# Reading an antibody interface with a MazG-like protein

The target is an NTP pyrophosphohydrolase MazG-like domain-containing protein from Pasteurellaceae: MQQLIKNIEQWAENRNLINGSTPQKQMLKLMEEFGELCGGIARNNPEMIKDAIGDCFVVLVILRKQCKLDEELVYDIHCDNFQDYITSVISSLAQINESLGWDNITVECEISAVVGWLDYIAEYYNLNFQDCIAHAYDQIKDRKGKMIDGVFVKEEDL

The starting binder is an antibody Fv with heavy and light variable domains: VH: QVHLQQSGAELMKPGASVKISCKATGYTFTDYFIEWVKQRPGHGLEWLGEIVVETGKTHYNEKFKGKATFTTDTSSNTAYMQLSSLTSEDSAVYYCSRLQLSRREDYWGQGTSVTVSS VL: DIVMTQATPSIPVTPGESVSISCRSNKSANYHGIYDDLYWFLQRPGQSPRLLIFRASERLSGVPDRFSGSGSGTAFTLRISRVEAADVGIYFCLQHDYGTYTFGAGTKLELK

Predicted complex (target, then binder):
């Protein structure tokens, strides 16, 4: 887990995603990826669920780094009922967005809660959480280009 | 090294206003918040609120809304707190602080004593 | 409003003894079952406060291992074993709750 996080952080740094983008843009991307997770769940499609879990995690790692949250990620949360995921994750996402820019304690805590739900959802669908993240990293690790002035620029257009 | 240097002690009359300064050195001032904390014997510490230096946005403890006003001057790396309509209950030591508890860091000014005489 | 209660305003101790300092909250400090958003500060005589214990139980760098934080939810304890003269001061608990900070009234540790 720690090495996967480190690899994602380094990838994002090399593409200027930490300083060349904003937490608000990452929050928008996070909402998109969570929507895709919900789409996978609604269709009972494990491949979509796997992809979306990994993509949500990548976005959350980047968001943590943008907010200068350098602590070890803790995500072991208590989940009693799978059906609570929609309300619980939506509540955490709303609180992250409200707290950006002034309450990093809350941002860190709510990100940890979302990651814990991603882990729980993975287990519910018989997916390995670290495999979901590794899959997402494998898809992006060779992606060429970087953020310039808030726009992702492919290497051939540099 | 991070350092917060506060202005000196103030002896004030009731009904007046006072402005306390907190000069920051040793770090990029706009990267962090400044917290303000009040201390009276028997009342412990009271968080007055904070200012987001980068944006000037403030968040006040509801108890002190209207009593305290936070500002900054980024050209001089200085935060200010103004206390208005002073009473004897405003007699206290006031701290500025850079509380970064998520990173296990806290930096405090030396404190400014405000005495409101009747 | 959150109310932090440190029921004992002062504790006299003999050097070498152990002491426990209590802190209670009217609102659980437990955050999603992940950690308790509770902190301990020490203010030595004539000094500003400083952070001692992070998230109920983790000592900051440079804090001796004779300091031990414990508890969860609404009840927390700071234990100091083998008390030394340097431990004299006022101990405050602090709870963070969605962008607000609430301190306890403090517990003064004094040598007999």

Numbering runs sequentially along each chain, without an antibody scheme, and binder residues are marked heavy or light. All structures here are computed, and every statement about binding is a prediction from a modelled interface, not a measurement.

The site combines a target loop running from K68 to I77, a second loop carrying W102 and D103, and a helix from N104 to A113, with Q95 on another helix. The heavy chain surrounds target W102 and pairs charges with target K68, D70 and E71. The light chain covers the helix around target I105 and C109. Each step is compared with the baseline, the best design so far.

## Light-chain packing and the charged loop

Light Y98N+Y101L replaces two CDR-L3 tyrosines, the first resting on target Q95 and T106, the second on target I105. Predicted binding is greatly reduced, and the starting design remains the baseline. The variant has no reliable pose. Losing broad aromatic surfaces may be the cause, but the two effects cannot be separated.

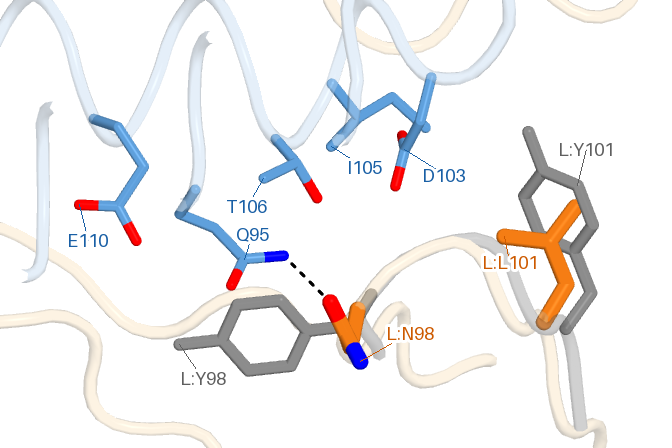
Light Y98N+Y101L, with old side chains in gray, new ones in orange, and target Q95, D103, I105, T106 and E110 in blue. Only one of the repeated predictions is pictured each time, with dashes for its possible hydrogen bonds; the text counts only contacts that most of the models share.

Light I34M changes a CDR-L1 residue nestled among target V74, I77, S112 and A113. The variant is expected to be a weaker binder and is set aside. Its contacts are uncertain, though compact, branched isoleucine plausibly fits between loop and helix better than flexible methionine.

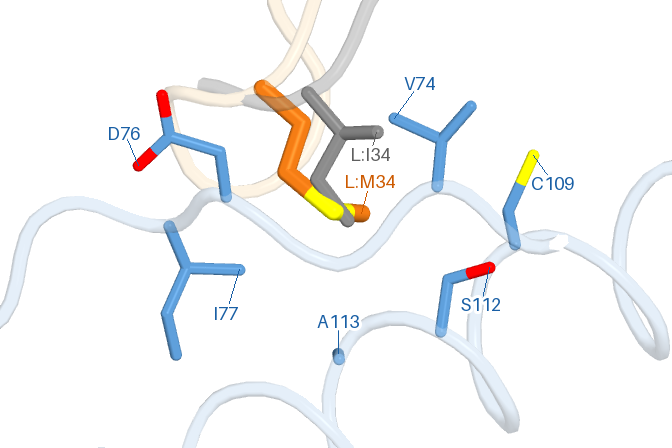
Light I34M among target V74, I77, S112 and A113.

Heavy D31W replaces the CDR-H1 aspartate that forms a salt bridge with target K68. By the model, this design is far less likely to bind, so aspartate stays. No dependable pose emerges, but tryptophan cannot supply the negative charge and may be too bulky here.

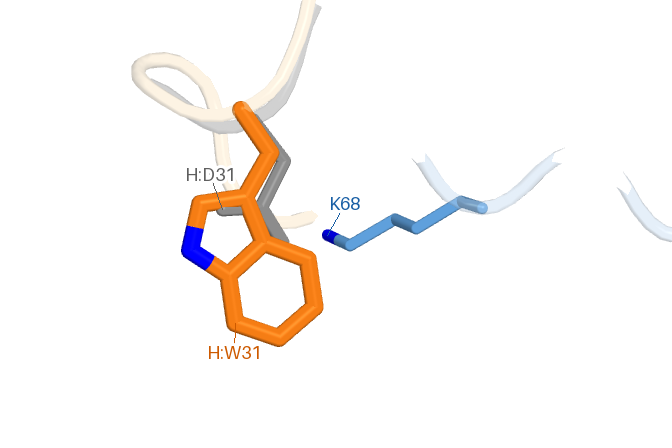
Heavy D31W, laid onto the baseline pose, beside target K68.

Light H96Y alters a CDR-L3 histidine that hydrogen-bonds to target D103 and lies against target I105. Predicted binding drops sharply, and the replacement is discarded. The new arrangement is unresolved. Tyrosine carries its hydrogen-bond donor at the tip of the ring, perhaps out of position for the aspartate.

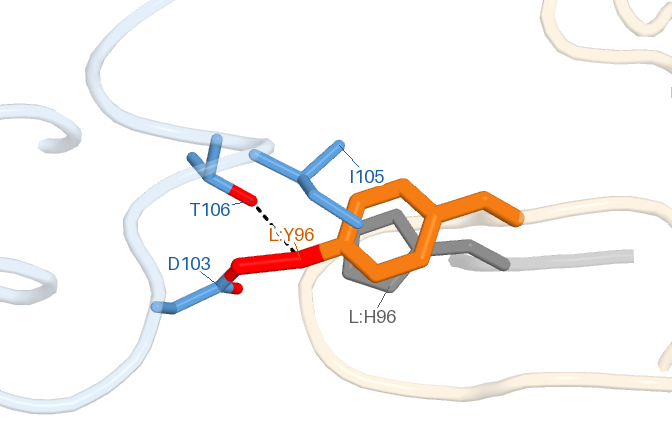
Light H96Y with target D103, I105 and T106.

Heavy V53P+R103Q changes two loops. Heavy V53 in CDR-H2 has no consistent target contact, while heavy R103 in CDR-H3 forms a salt bridge with target D70 and a hydrogen bond to the backbone of target K68. The pair is expected to give a much weaker binder, and the baseline holds. The model cannot place it with confidence. Losing the positive charge is a likely cost, although proline could also distort CDR-H2.

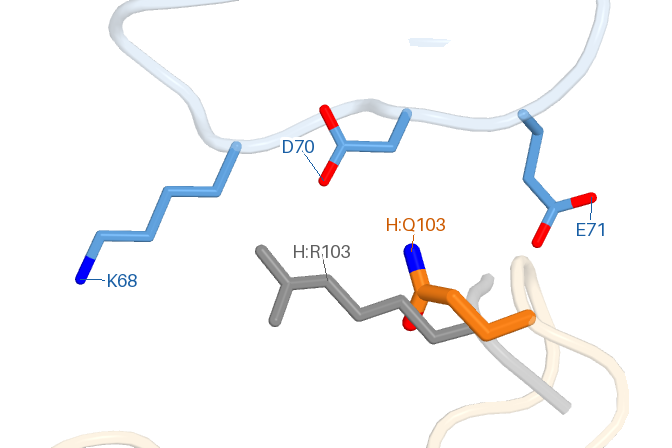
Heavy R103Q near target K68, D70 and E71.

## Around target W102, D103 and the adjoining helix

The next step is heavy K57E + light Y31A. The CDR-H2 lysine only grazes target W102, and the CDR-L1 tyrosine covers target C109. Predicted binding is reduced, and neither replacement is kept. Without a trustworthy pose, either uncovering the cysteine or reversing the charge could be responsible.

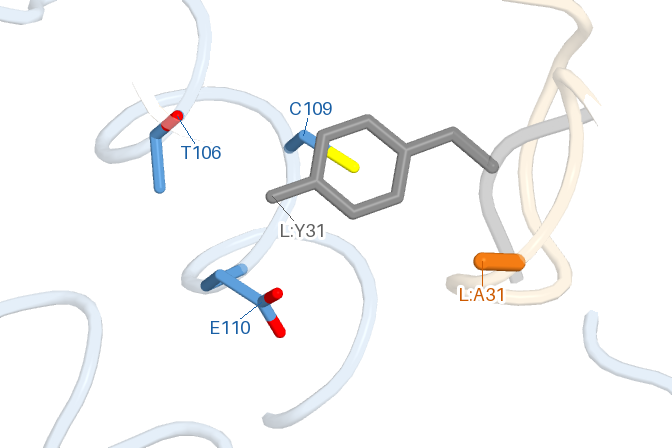
Light Y31A with target T106, C109 and E110.

Heavy E50N + light H96W changes a CDR-H2 glutamate at the fringe of target W102, along with the histidine that meets target D103 and I105. Predicted binding is essentially unchanged, so the baseline stays.

Heavy N50 remains a marginal contact. Light W96 keeps both of the histidine's interactions and also reaches target T106. Elsewhere, heavy S102 and R104 gain packing against target N104 and E71, respectively, while light Y31 loses target C109 and light I34 loses target A113. These changes may cancel. Tryptophan, like histidine and unlike tyrosine, has a ring NH, which suggests that donor placement matters more than size. Compensation by heavy E50N is also possible.

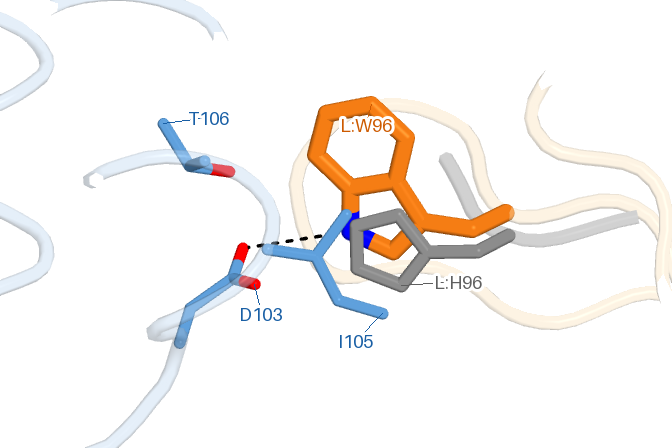
Light H96W with target D103, I105 and T106.

Light G99N adds a side chain to a CDR-L3 glycine whose backbone hydrogen-bonds to target D103. The model makes binding much less likely, and glycine is retained. There is no settled pose to inspect. Glycine permits backbone angles and close approaches that other residues resist, and this bond may depend on them.

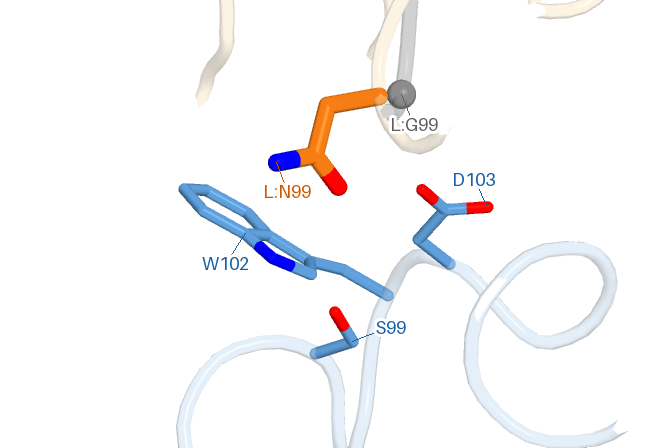
Light G99N, overlaid on the baseline pose, near target S99, W102 and D103.

Heavy S102R replaces a CDR-H3 serine that lightly brushes target E71, I105 and E108. The result is expected to be a far weaker binder and is dropped. Its contacts cannot be assigned reliably. The nearby glutamates offer complementary charge, but there may be too little room for arginine.

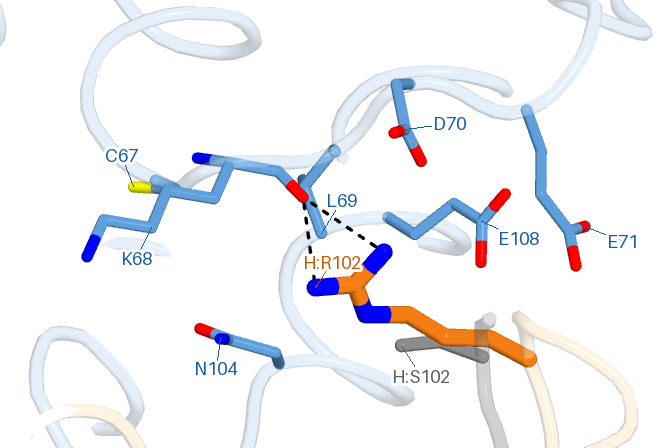
Heavy S102R amid target K68, L69, D70, E71, N104 and E108.

Light Y98W exchanges the ring lying on target Q95 and T106 for a larger one. Predicted binding is strongly reduced, leaving the baseline in place. No convincing pose is found. Aromatic character alone seems insufficient, so tyrosine's shape or hydroxyl may matter.

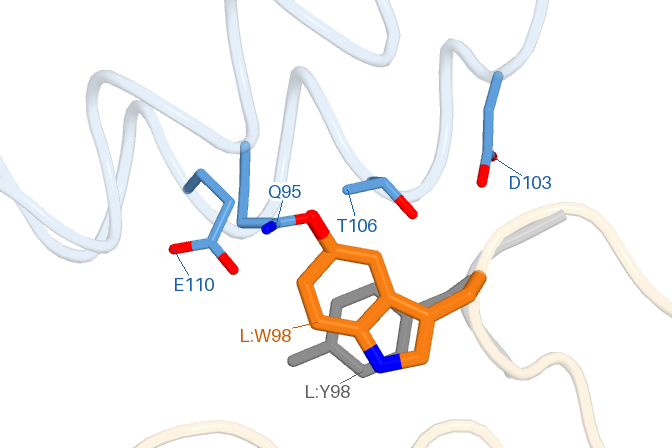
Light Y98W with target Q95, D103, T106 and E110.

Light Y31L+G99T changes both the tyrosine over target C109 and the glycine bonded to target D103. By the model, the pair is much less likely to bind, and it is not carried forward. Its pose is uncertain. Since light G99N was costly alone, losing glycine could account for this result, which says little about leucine at light 31.

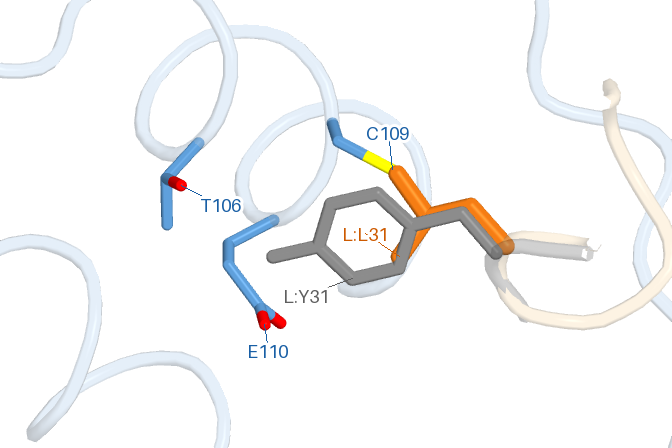
Light Y31L, superimposed on the baseline pose, near target T106, C109 and E110.

## The helix face from target N104 to E110

Heavy S102T + light Y35F adds a methyl group to the serine skirting target E71, I105 and E108, and removes the hydroxyl from a CDR-L1 ring on target C109. Predicted binding is greatly improved, and the pair enters the baseline.

Heavy T102 now fits against target L69, N104 and I105, light F35 stays on target C109, and heavy R104 gains packing against target E71. Threonine plausibly fills a small space that cannot hold arginine. The new contacts are on the heavy chain, but neither replacement is tested alone, so the gain belongs to the pair.

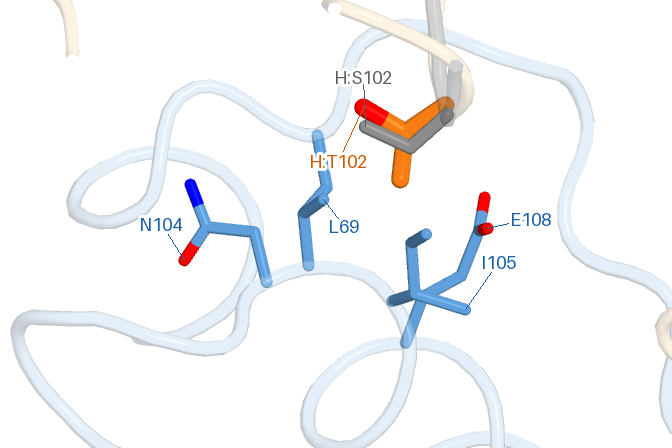
Heavy S102T with target L69, N104, I105 and E108.

Light Y31S replaces a tyrosine that, in this baseline, both covers target C109 and hydrogen-bonds to target E110. The variant is expected to be a much weaker binder and is not kept. Serine scarcely reaches the cysteine, and the pose shifts. Heavy R104 loses its packing against target E71, and light I34 loses target V74 and A113. Bulk at light 31 appears to help seat the wider interface.

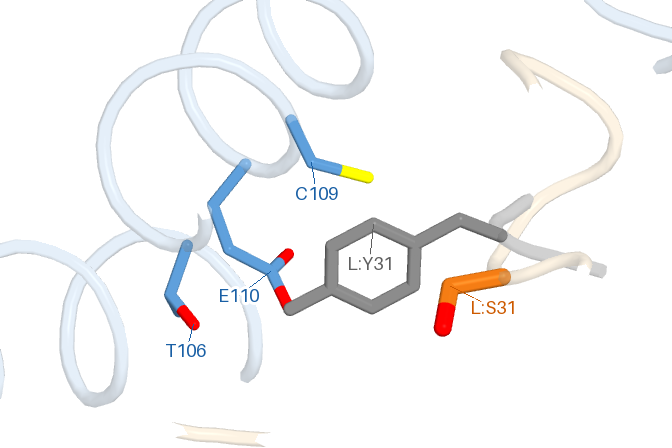
Light Y31S beside target T106, C109 and E110.

Light Y31M replaces the same tyrosine, with its contacts to target C109 and E110. Predicted binding is improved, and methionine joins the baseline. It keeps the packing against the cysteine without the hydrogen bond. Taken with the serine result, this suggests that nonpolar coverage matters more than a hydroxyl. Methionine may adapt better to the surface, though the contacts alone do not explain its advantage over tyrosine.

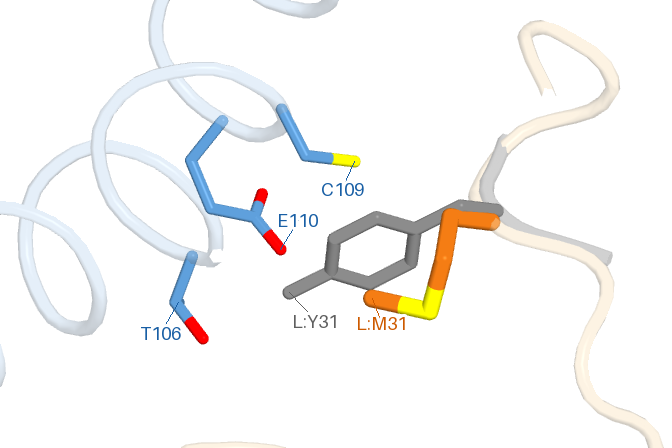
Light Y31M beside target T106, C109 and E110.

Light Y98F+G99W returns to CDR-L3. The tyrosine lies on target Q95 and T106 and at this point also hydrogen-bonds to target E110, while the glycine backbone bonds to target D103. Binding is far less likely by the model, so both original residues stay. The variant cannot be placed reliably. Tryptophan may crowd the glycine's position, consistent with the other replacements there, but the missing hydroxyl could contribute.

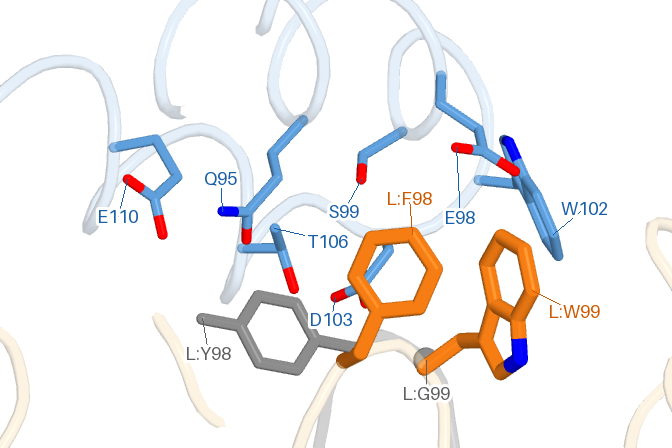
Light Y98F+G99W near target Q95, W102, D103, T106 and E110.

Light D37L replaces a CDR-L1 aspartate that makes only glancing contact with target I105. The design is expected to be a stronger binder and becomes the baseline. Leucine settles against target I105 and C109, probably suiting this nonpolar patch better than a carboxylate does. Elsewhere, heavy D31 gains packing against target K68, light I34 trades target A113 for Y75, and light Y98 loses its hydrogen bond to target E110.

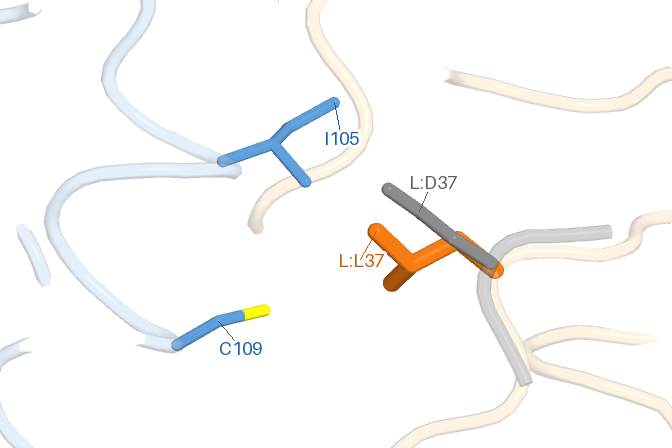
Light D37L with target I105 and C109.

## The whole interface

The best design overall carries heavy S102T and light Y31M+Y35F+D37L, and its predicted binding is greatly improved over the start: VH: QVHLQQSGAELMKPGASVKISCKATGYTFTDYFIEWVKQRPGHGLEWLGEIVVETGKTHYNEKFKGKATFTTDTSSNTAYMQLSSLTSEDSAVYYCSRLQLTRREDYWGQGTSVTVSS VL: DIVMTQATPSIPVTPGESVSISCRSNKSANMHGIFDLLYWFLQRPGQSPRLLIFRASERLSGVPDRFSGSGSGTAFTLRISRVEAADVGIYFCLQHDYGTYTFGAGTKLELK

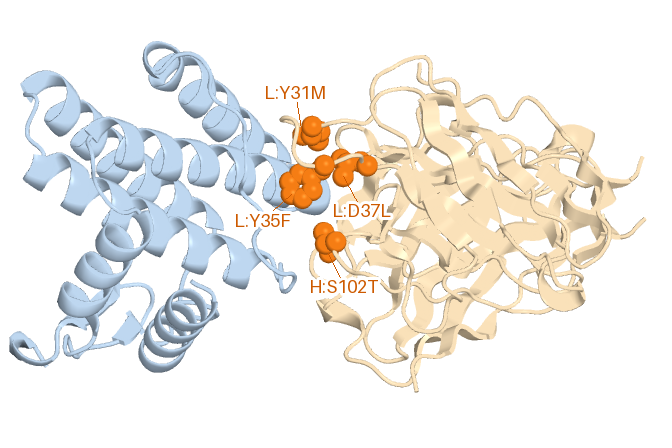
The final complex, with the target pale blue, the binder pale orange, and side chains that differ from the start as orange spheres.

The predictions favor close, largely nonpolar coverage of target I105 and C109. That means methionine at light 31, leucine at light 37, and the combination of phenylalanine at light 35 with threonine at heavy 102. Around this patch, they favor keeping branched light I34 and the tyrosines at light 98 and 101, although the latter is never changed alone. Heavy F33, V52 and H59 enclose target W102 and remain untested.

The favored design also keeps its polar partners. Heavy R103, heavy R104 and light R55 form salt bridges with target D70, E71 and E108, respectively. Heavy D31 sits against target K68, and light H32 hydrogen-bonds to target E110. Target D103 appears best served by a ring NH at light 96 and a glycine backbone at light 99.

The predictions argue against a small polar residue at light 31, methionine at light 34, tyrosine at light 96, arginine at heavy 102, and tryptophan at heavy 31 or light 98. Every variant tried with a side chain at light 99 is expected to bind far more weakly, so glycine is the favored choice there.